User: The target is a cytosolic protein: MTKKNTITVKQSNKLGFKLTDVKTGLQTLRNYANTLMLAKHAGADNGLLRYETDNFLETVFDMIEIYSNELDRVDFYLLECDNPEELKAYEAEGKGE
The starting minibinder is: MEEIKKEIRKLKKEFADTDWDEFAEKMKKFIDSKDAEKAGMDLLNLLLRITDLELELAKEMKN

Predicted starting complex, target first:
């Protein structure tokens, strides 16, 4: 049985905004990691590197959990949900959930 | 479209299988270890890959 696999333009745009925010956040974390690696390669002070790495690790765990949960919510609506009313409800709620 | 869905499921399983205690211990040694550098970058790139595939899927599902 083939499931219907389309969404409206409005639904696509809403998911696109959310996914673009996730992408931007993940790219920022990657840039932070690249900056730490560059500083390490350039011989930055080990105390500074440890301090900044501890800060990065704390931030990474929080932000990765948030972003992975957002990807799971999008994944549910794109891959598993056959109910257009649930997709419409997701679109209407696109701020607080 | 089905190929994109299959790839997303594969990558999300890879992410779900992450040993977070091991990752945290590696990241504490970031200064001293190229393996820690690679582990951090691989994880972030994995999530970025999933994000790009979900963006592509949302566009392909547009009616």
């Amino acid at each position: 049985m083939t499931k219907k696999n389309t969404i409206t333009v409005k639904q696509s745009n809403k998911l696109g905004f959310k996914l673009t925010d996730v992408k931007t956040g993940l790219q920022t974390l990657r840039n932070y990691a690249n900056t730490l690696m560059l500083a390490k390669h350039a011989g930055a002070d080990n105390g500074l590197l440890r301090y900044e790495t501890d800060n990065f690790l704390e931030t990474v765990f929080d932000m990765i959990e948030i972003y992975s949960n957002e990807l799971d919510r999008v994944d549910f609506y794109l891959l598993e949900c056959d109910n257009p009313e649930e997709l419409k409800a997701y679109e209407a709620e696109g701020k607080g959930e | 479209m089905e190929e994109i869905k299959k790839e997303i499921r594969k990558l999300k399983k890879e992410f779900a299988d992450t040993d977070w205690d091991e990752f945290a211990e590696k990241m504490k040694k970031f200064i001293d270890s190229k393996d820690a550098e690679k582990a951090g970058m691989d994880l972030l790139n994995l999530l970025l890959r999933i994000t790009d595939l979900e963006l592509e899927l949302a566009k392909e599902m547009k009616n």
Where do they meet?

Advisor: Mainly along the target's helices, where Leu19, Leu26, Leu57, Phe61, Ile64 and Leu71 form a hydrophobic surface bordered by charged residues. The binder's third helix, roughly residues 37 to 61, supplies most contacts, and its tail pairs with the backbone of target Ile7. All structures and outcomes here are computed, not measured.

Each trial alters the parent, the best design so far. Substituted residues are the binder's, and the partners they touch are the target's.

User: The first trial makes Thr51 to Tyr and Ala58 to Met. Thr51 touches Leu19, Lys23 and Leu71; Ala58 touches Leu15 and has a backbone hydrogen bond to Ser12. Should I prioritize this variant?

Advisor: No, predicted binding falls. Met58 reaches Gly16, Leu19 and Leu78 but loses the hydrogen bond, and Tyr51 loses Leu71. The extra bulk may unseat the helix.

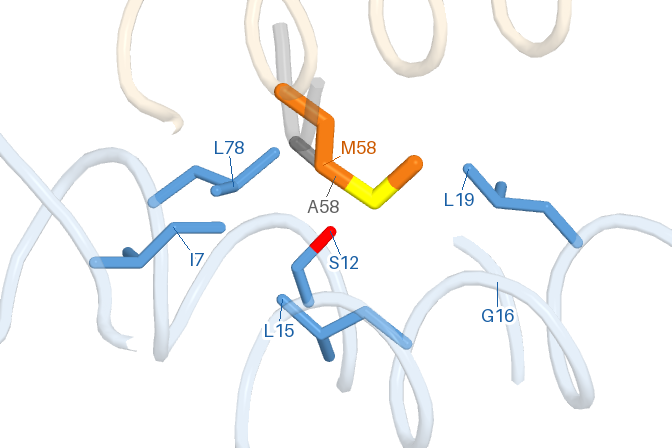
Ala58 to Met near target Ser12, Leu15 and Leu19, with the old side chain gray, the new orange and target residues blue. In every panel, a dashed line is a polar contact in that particular model; a bond that most other predictions lack is treated as absent in the text.

User: Next come Phe15 to Tyr, Leu44 to Glu and Asn45 to Glu. Phe15 touches Ile64 and Ser68, Leu44 touches Leu29, Arg30 and Ile64, and Asn45 hydrogen-bonds to Arg30. Is this an improvement?

Advisor: No, a large predicted step backward, with no reliable placement of the binder. Burying charge at hydrophobic position 44 is a plausible cause.

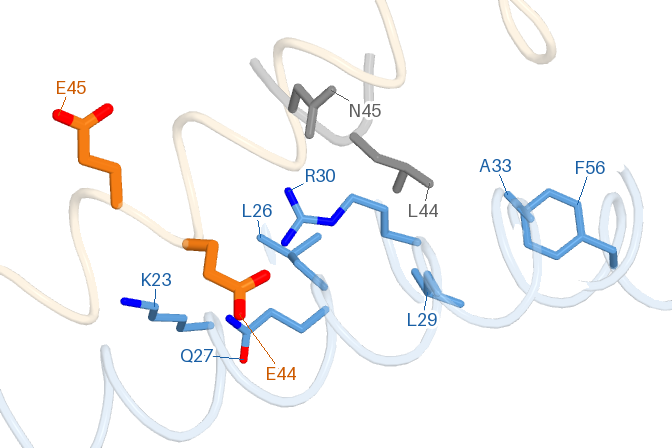
Leu44 to Glu and Asn45 to Glu, overlaid on the parent's pose near target Leu29 and Arg30.

User: Do Leu55 to Thr, Lys62 to Tyr and Asn63 to Tyr weaken the interaction? Leu55 lies against Gly16 and Leu19, Lys62 against Val9 and Ser12, and Asn63 pairs with Ile7's backbone.

Advisor: Yes, the modelled interaction weakens. Tyr62 keeps its partners, but Thr55 only grazes Leu19 and Tyr63 has no stable contact, probably loosening this end.

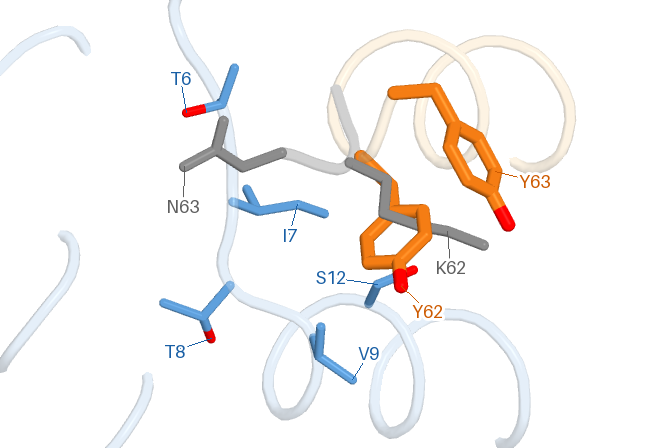
Lys62 to Tyr and Asn63 to Tyr beside target Ile7, Val9 and Ser12.

User: Do Lys28 to Phe and Glu54 to Gln impair binding? Lys28 grazes Leu57; Glu54 touches Leu19, Leu71 and Val74, close to Asp75.

Advisor: No, predicted binding improves, making this the parent. Gln54 hydrogen-bonds to Leu71's backbone, and Phe28's backbone to Arg50. Removing a negative charge beside Asp75 likely helps, though neither substitution is tested alone.

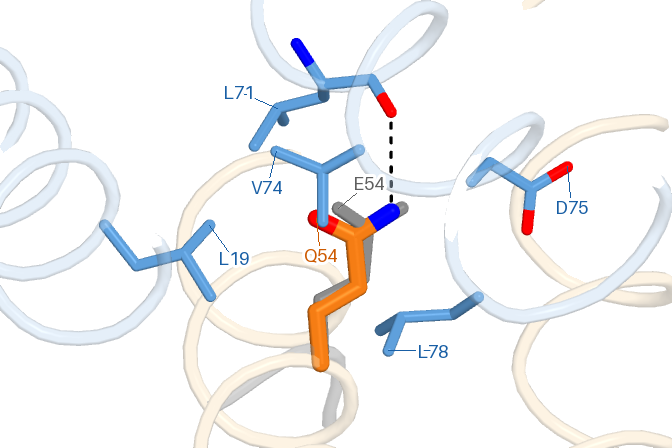
Glu54 to Gln among target Leu19, Leu71, Val74 and Asp75.

User: Met41 touches Arg30 and Met37, Gln54 bonds to Leu71, and Lys62 touches Val9 and Ser12. Briefly: Met41 to Leu, Gln54 to Arg, Lys62 to Glu, and binding?

Advisor: Severely impaired, by prediction. No dependable pose emerges, so contacts cannot identify the cause.

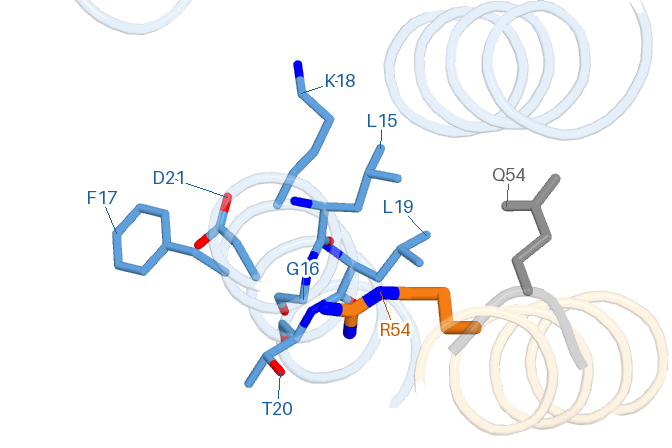
Gln54 to Arg, overlaid on the parent's pose near target Leu15, Gly16 and Leu19.

User: Would Glu2 to Met and Phe15 to Tyr help or hurt? Glu2 brushes Asn5; Phe15 rests on Ile64 and Ser68.

Advisor: Neither, really, in the prediction, so the parent stays. Met2 has no lasting contact, while Tyr15 keeps both partners and hydrogen-bonds to Ser68. That tolerance points toward the glutamates in the second trial's collapse.

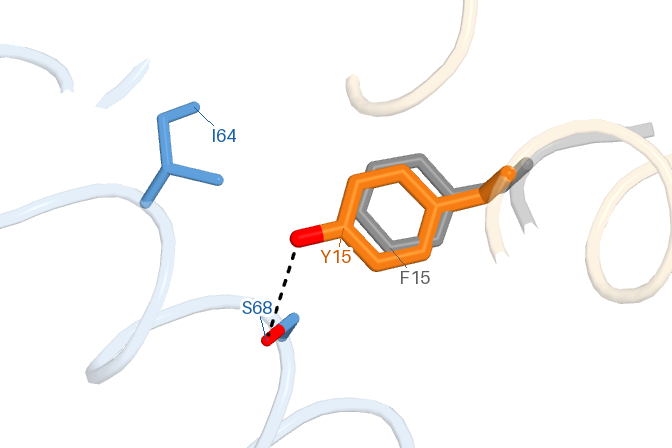
Phe15 to Tyr beside target Ile64 and Ser68.

User: Should I prioritize Leu44 to Phe with Met61 to Val? Leu44 sits against Leu29, Arg30 and Ile64; Met61 covers Lys4 through Ile7, and Leu78.

Advisor: No, predicted binding falls sharply. Phe44 adds Phe56 and Val60, but Val61 retains only Ile7, and the binder's second helix loses contacts. The ring may wedge the surfaces apart, or valine may be too short.

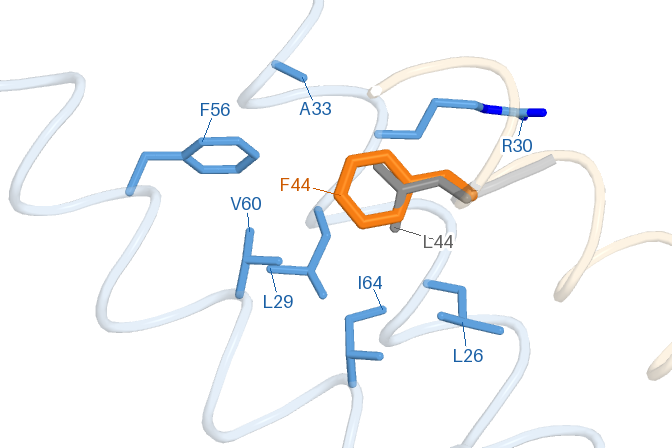
Leu44 to Phe among target Leu29, Phe56, Val60 and Ile64.

User: Do Phe28 to Tyr and Ile31 to Arg improve on the parent? Phe28's backbone bonds to Arg50; Ile31 touches Leu49 and Arg50.

Advisor: No, a predicted step backward. Tyr28 loses that bond. Arg31 forms a salt bridge with Asp54 but sits near Arg50, so repulsion and lost hydrophobic packing may outweigh it.

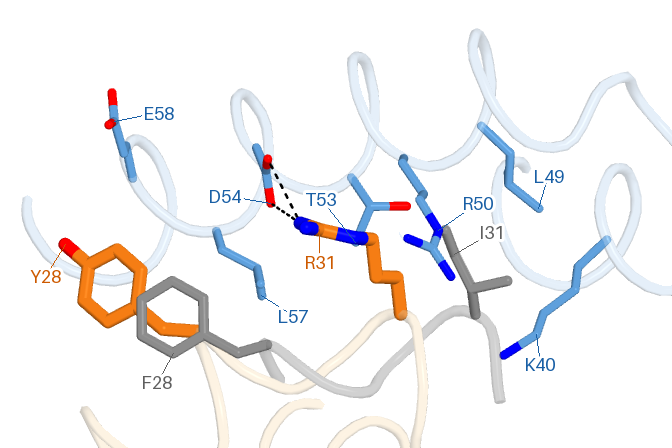
Ile31 to Arg and Phe28 to Tyr near target Leu49, Arg50 and Asp54.

User: Do Glu37 to Gln, Met41 to Phe and Leu48 to Ile weaken the interaction? Glu37 touches Met37 and bonds to Lys40 and His41; Met41 touches Arg30 and Met37; Leu48 touches Lys23, Leu26, Gln27 and Arg30.

Advisor: No, the modelled interaction tightens, and all three carry forward. Gln37 keeps only Met37 and Ile48 drops Lys23, while Phe41 spreads over Arg30, Ala33 and Asn34. The ring's flat packing may compensate for the lost salt bridge to Lys40.

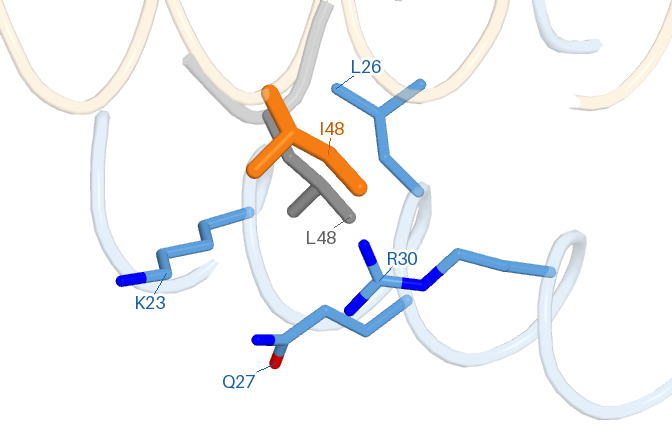
Leu48 to Ile near target Lys23, Leu26, Gln27 and Arg30.

User: Do Lys12 to Asn, Leu43 to Val and Leu55 to Met impair binding? Lys12 forms salt bridges with Asp72 and Asp75, Leu43 grazes Ile64, and Leu55 touches Gly16 and Leu19.

Advisor: No, predicted binding is left intact, and the parent stays. Asn12 hydrogen-bonds to Asp75, Val43 still grazes Ile64, and Met55 holds Leu19. The salt bridges seem replaceable.

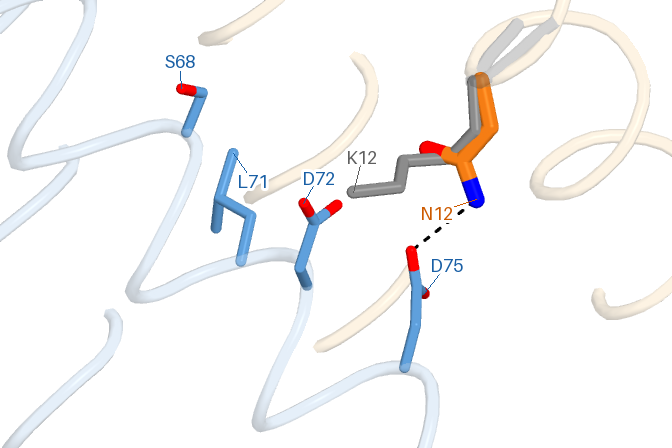
Lys12 to Asn near target Asp72 and Asp75.

User: Glu2 and Leu43 only skim Asn5 and Ile64, respectively. Briefly: Glu2 to Asp, Leu43 to Gln, and binding?

Advisor: They are predicted to impair it. Neither new residue holds a contact, and such small losses explain little. Glutamine may be too polar for position 43.

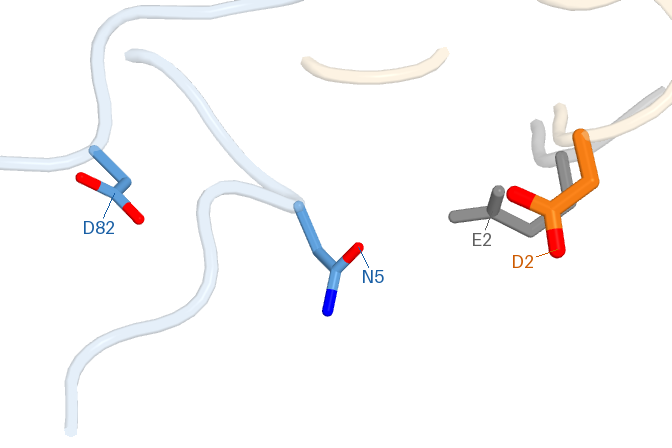
Glu2 to Asp near target Asn5 and Asp82.

User: Would Ile31 to Leu, Gly40 to Leu and Lys59 to Glu help or hurt? Ile31 touches Leu36 and Lys40, Gly40 has no regular partner, and Lys59 brushes Ser12.

Advisor: Help, by prediction, so this becomes the parent. Leu31 meets Lys40, Leu49 and Thr53, Leu40 lightly reaches Ala33, Phe56, Leu57 and Val60, and Glu59 still brushes Ser12. Replacing glycine may fill a gap and steady the helix, though credit cannot be separated.

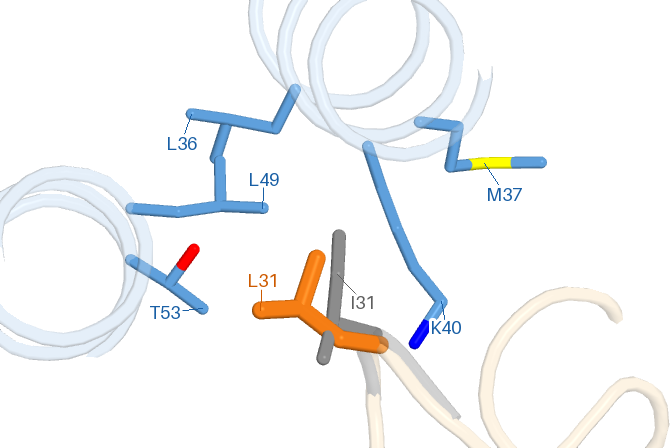
Ile31 to Leu among target Leu36, Lys40, Leu49 and Thr53.

User: Should I prioritize Lys12 to Thr with Met61 to Gly? Lys12 pairs with Asp72 and Asp75; Met61 covers Asn5 through Ile7, and Leu78.

Advisor: No, expected binding falls. Thr12 only skims Asp72, and Gly61 loses most packing and the backbone bond to Ile7. Since asparagine was tolerated at 12, losing methionine is the likelier cause.

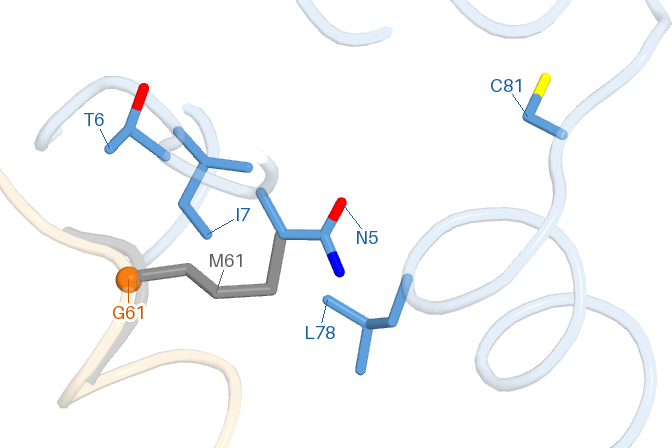
Met61 to Gly beside target Asn5, Thr6, Ile7 and Leu78.

User: Are Leu31 to Met, Leu47 to Met and Gln54 to Lys an improvement? Leu31 touches Lys40, Leu49 and Thr53, Leu47 touches Leu26 and Ile64, and Gln54 now bonds to both Leu71 and Asp75.

Advisor: No, they are predicted roughly equal, so the parent stays. Both methionines keep the old partners, with Met47 adding Tyr67 and Ser68. Lys54 keeps the Leu71 bond and forms a salt bridge with Asp75, so positive charge seems acceptable here.

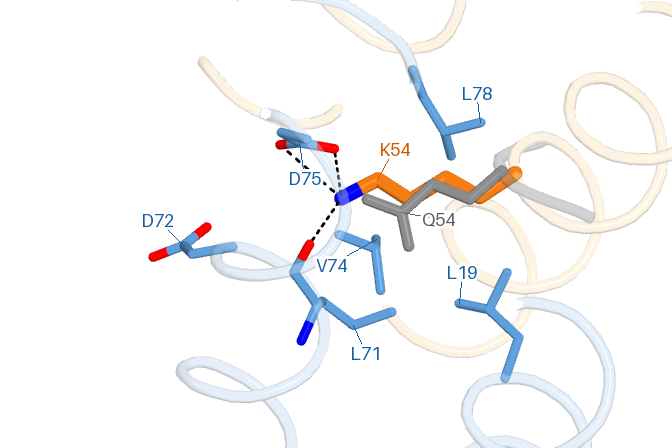
Gln54 to Lys near target Leu71, Asp75 and Leu78.

User: Do Ile48 to Phe and Gln54 to Ile weaken the interaction? Ile48 touches Leu26 and Gln27; Gln54 has its bonds to Leu71 and Asp75.

Advisor: Yes, the modelled interaction weakens greatly. Phe48 adds Lys23 and Arg30, but Ile54 cannot supply those hydrogen bonds. Their loss, or crowding by the ring, may be responsible.

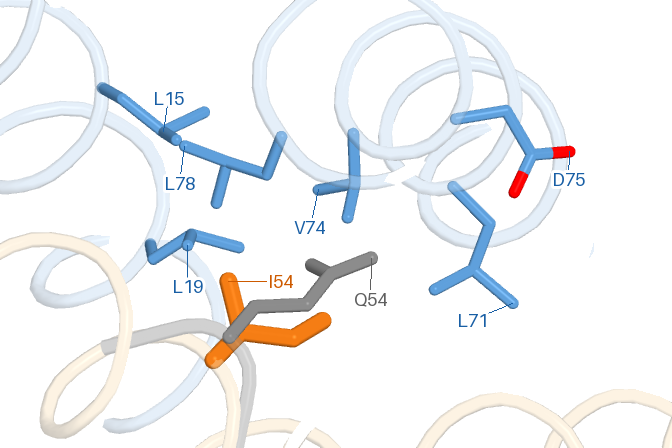
Gln54 to Ile among target Leu19, Leu71, Val74 and Asp75.

User: Do Met27 to Trp, Ile48 to Ala and Lys62 to Arg impair binding? Met27 touches Leu57 and Phe61, Ile48 touches Leu26 and Gln27, and Lys62 touches Val9 and Ser12.

Advisor: Yes, predicted binding is badly impaired. Arg62 keeps its partners, but Trp27 trades Phe61 for Thr53 and Phe56, and Ala48 scarcely reaches Leu26. Either change could spoil the hydrophobic fit.

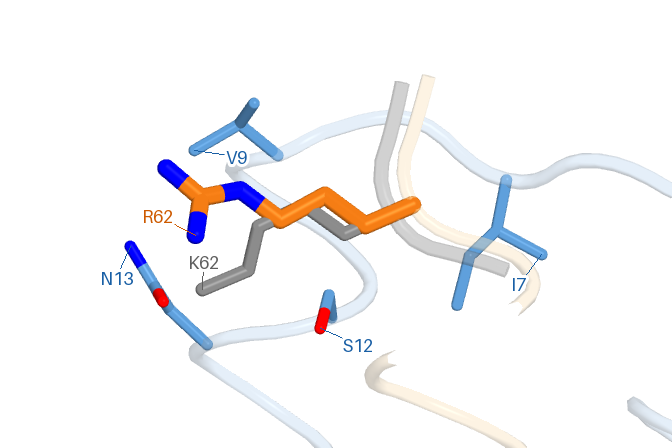
Lys62 to Arg beside target Val9 and Ser12.

User: Leu31 touches Lys40, Leu49 and Thr53; Phe41 touches Arg30, Ala33, Asn34 and Met37. Briefly: Leu31 to Trp, Phe41 to Trp, and binding?

Advisor: Predicted binding is impaired. Trp31 adds Arg50, but Trp41 keeps only Arg30, suggesting the larger ring cannot lie as phenylalanine does.

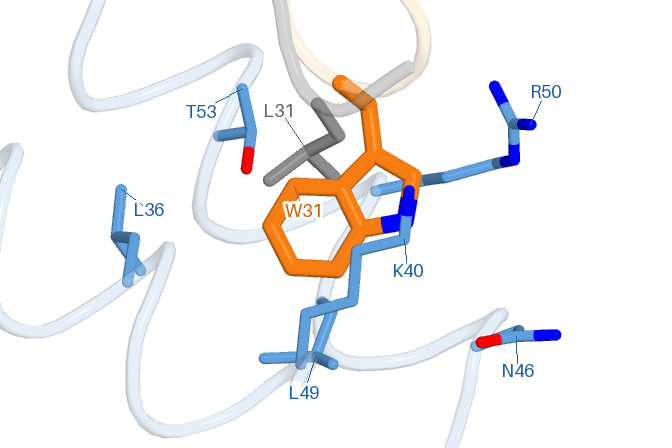
Leu31 to Trp near target Lys40, Leu49, Arg50 and Thr53.

User: Which design is best overall?

Advisor: The twelfth trial's, predicted to bind far better than the start, with a confidently modelled interface. It carries Phe28, Leu31, Gln37, Leu40, Phe41, Ile48, Gln54 and Glu59.

Its sequence is: MEEIKKEIRKLKKEFADTDWDEFAEKMFKFLDSKDAQKALFDLLNLLIRITDLQLELAEEMKN

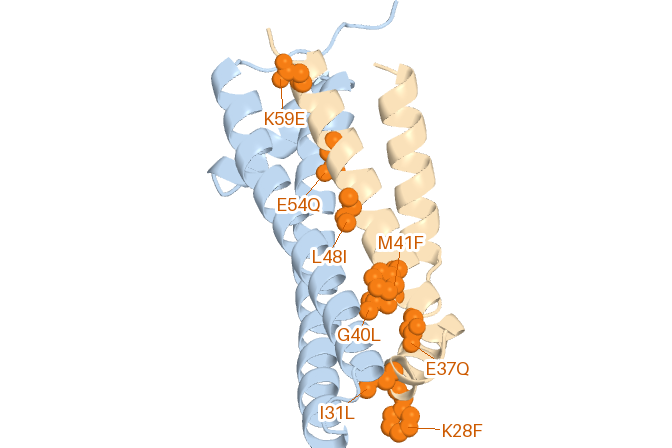
The final complex, target pale blue and binder pale orange, with side chains changed from the start as orange spheres.

User: What does this target want from a binder?

Advisor: Since substitutions came in groups, each preference is an inference. The predictions favor medium-sized hydrophobic side chains at binder positions 27, 31, 44, 47, 48 and 55, with Phe41 over target Ala33 and Met61 beside target Ile7. Position 54 suits a hydrogen-bond donor, glutamine or lysine, facing target Leu71 and Asp75. Positions 12 and 15 tolerate asparagine and tyrosine, respectively.

They disfavor negative charge at 44 or 54, arginine at 31, shrinking 48, 55 or 61, and large rings at 27, 44, 48 or 51. Extra contacts from a bulkier residue often come with losses elsewhere.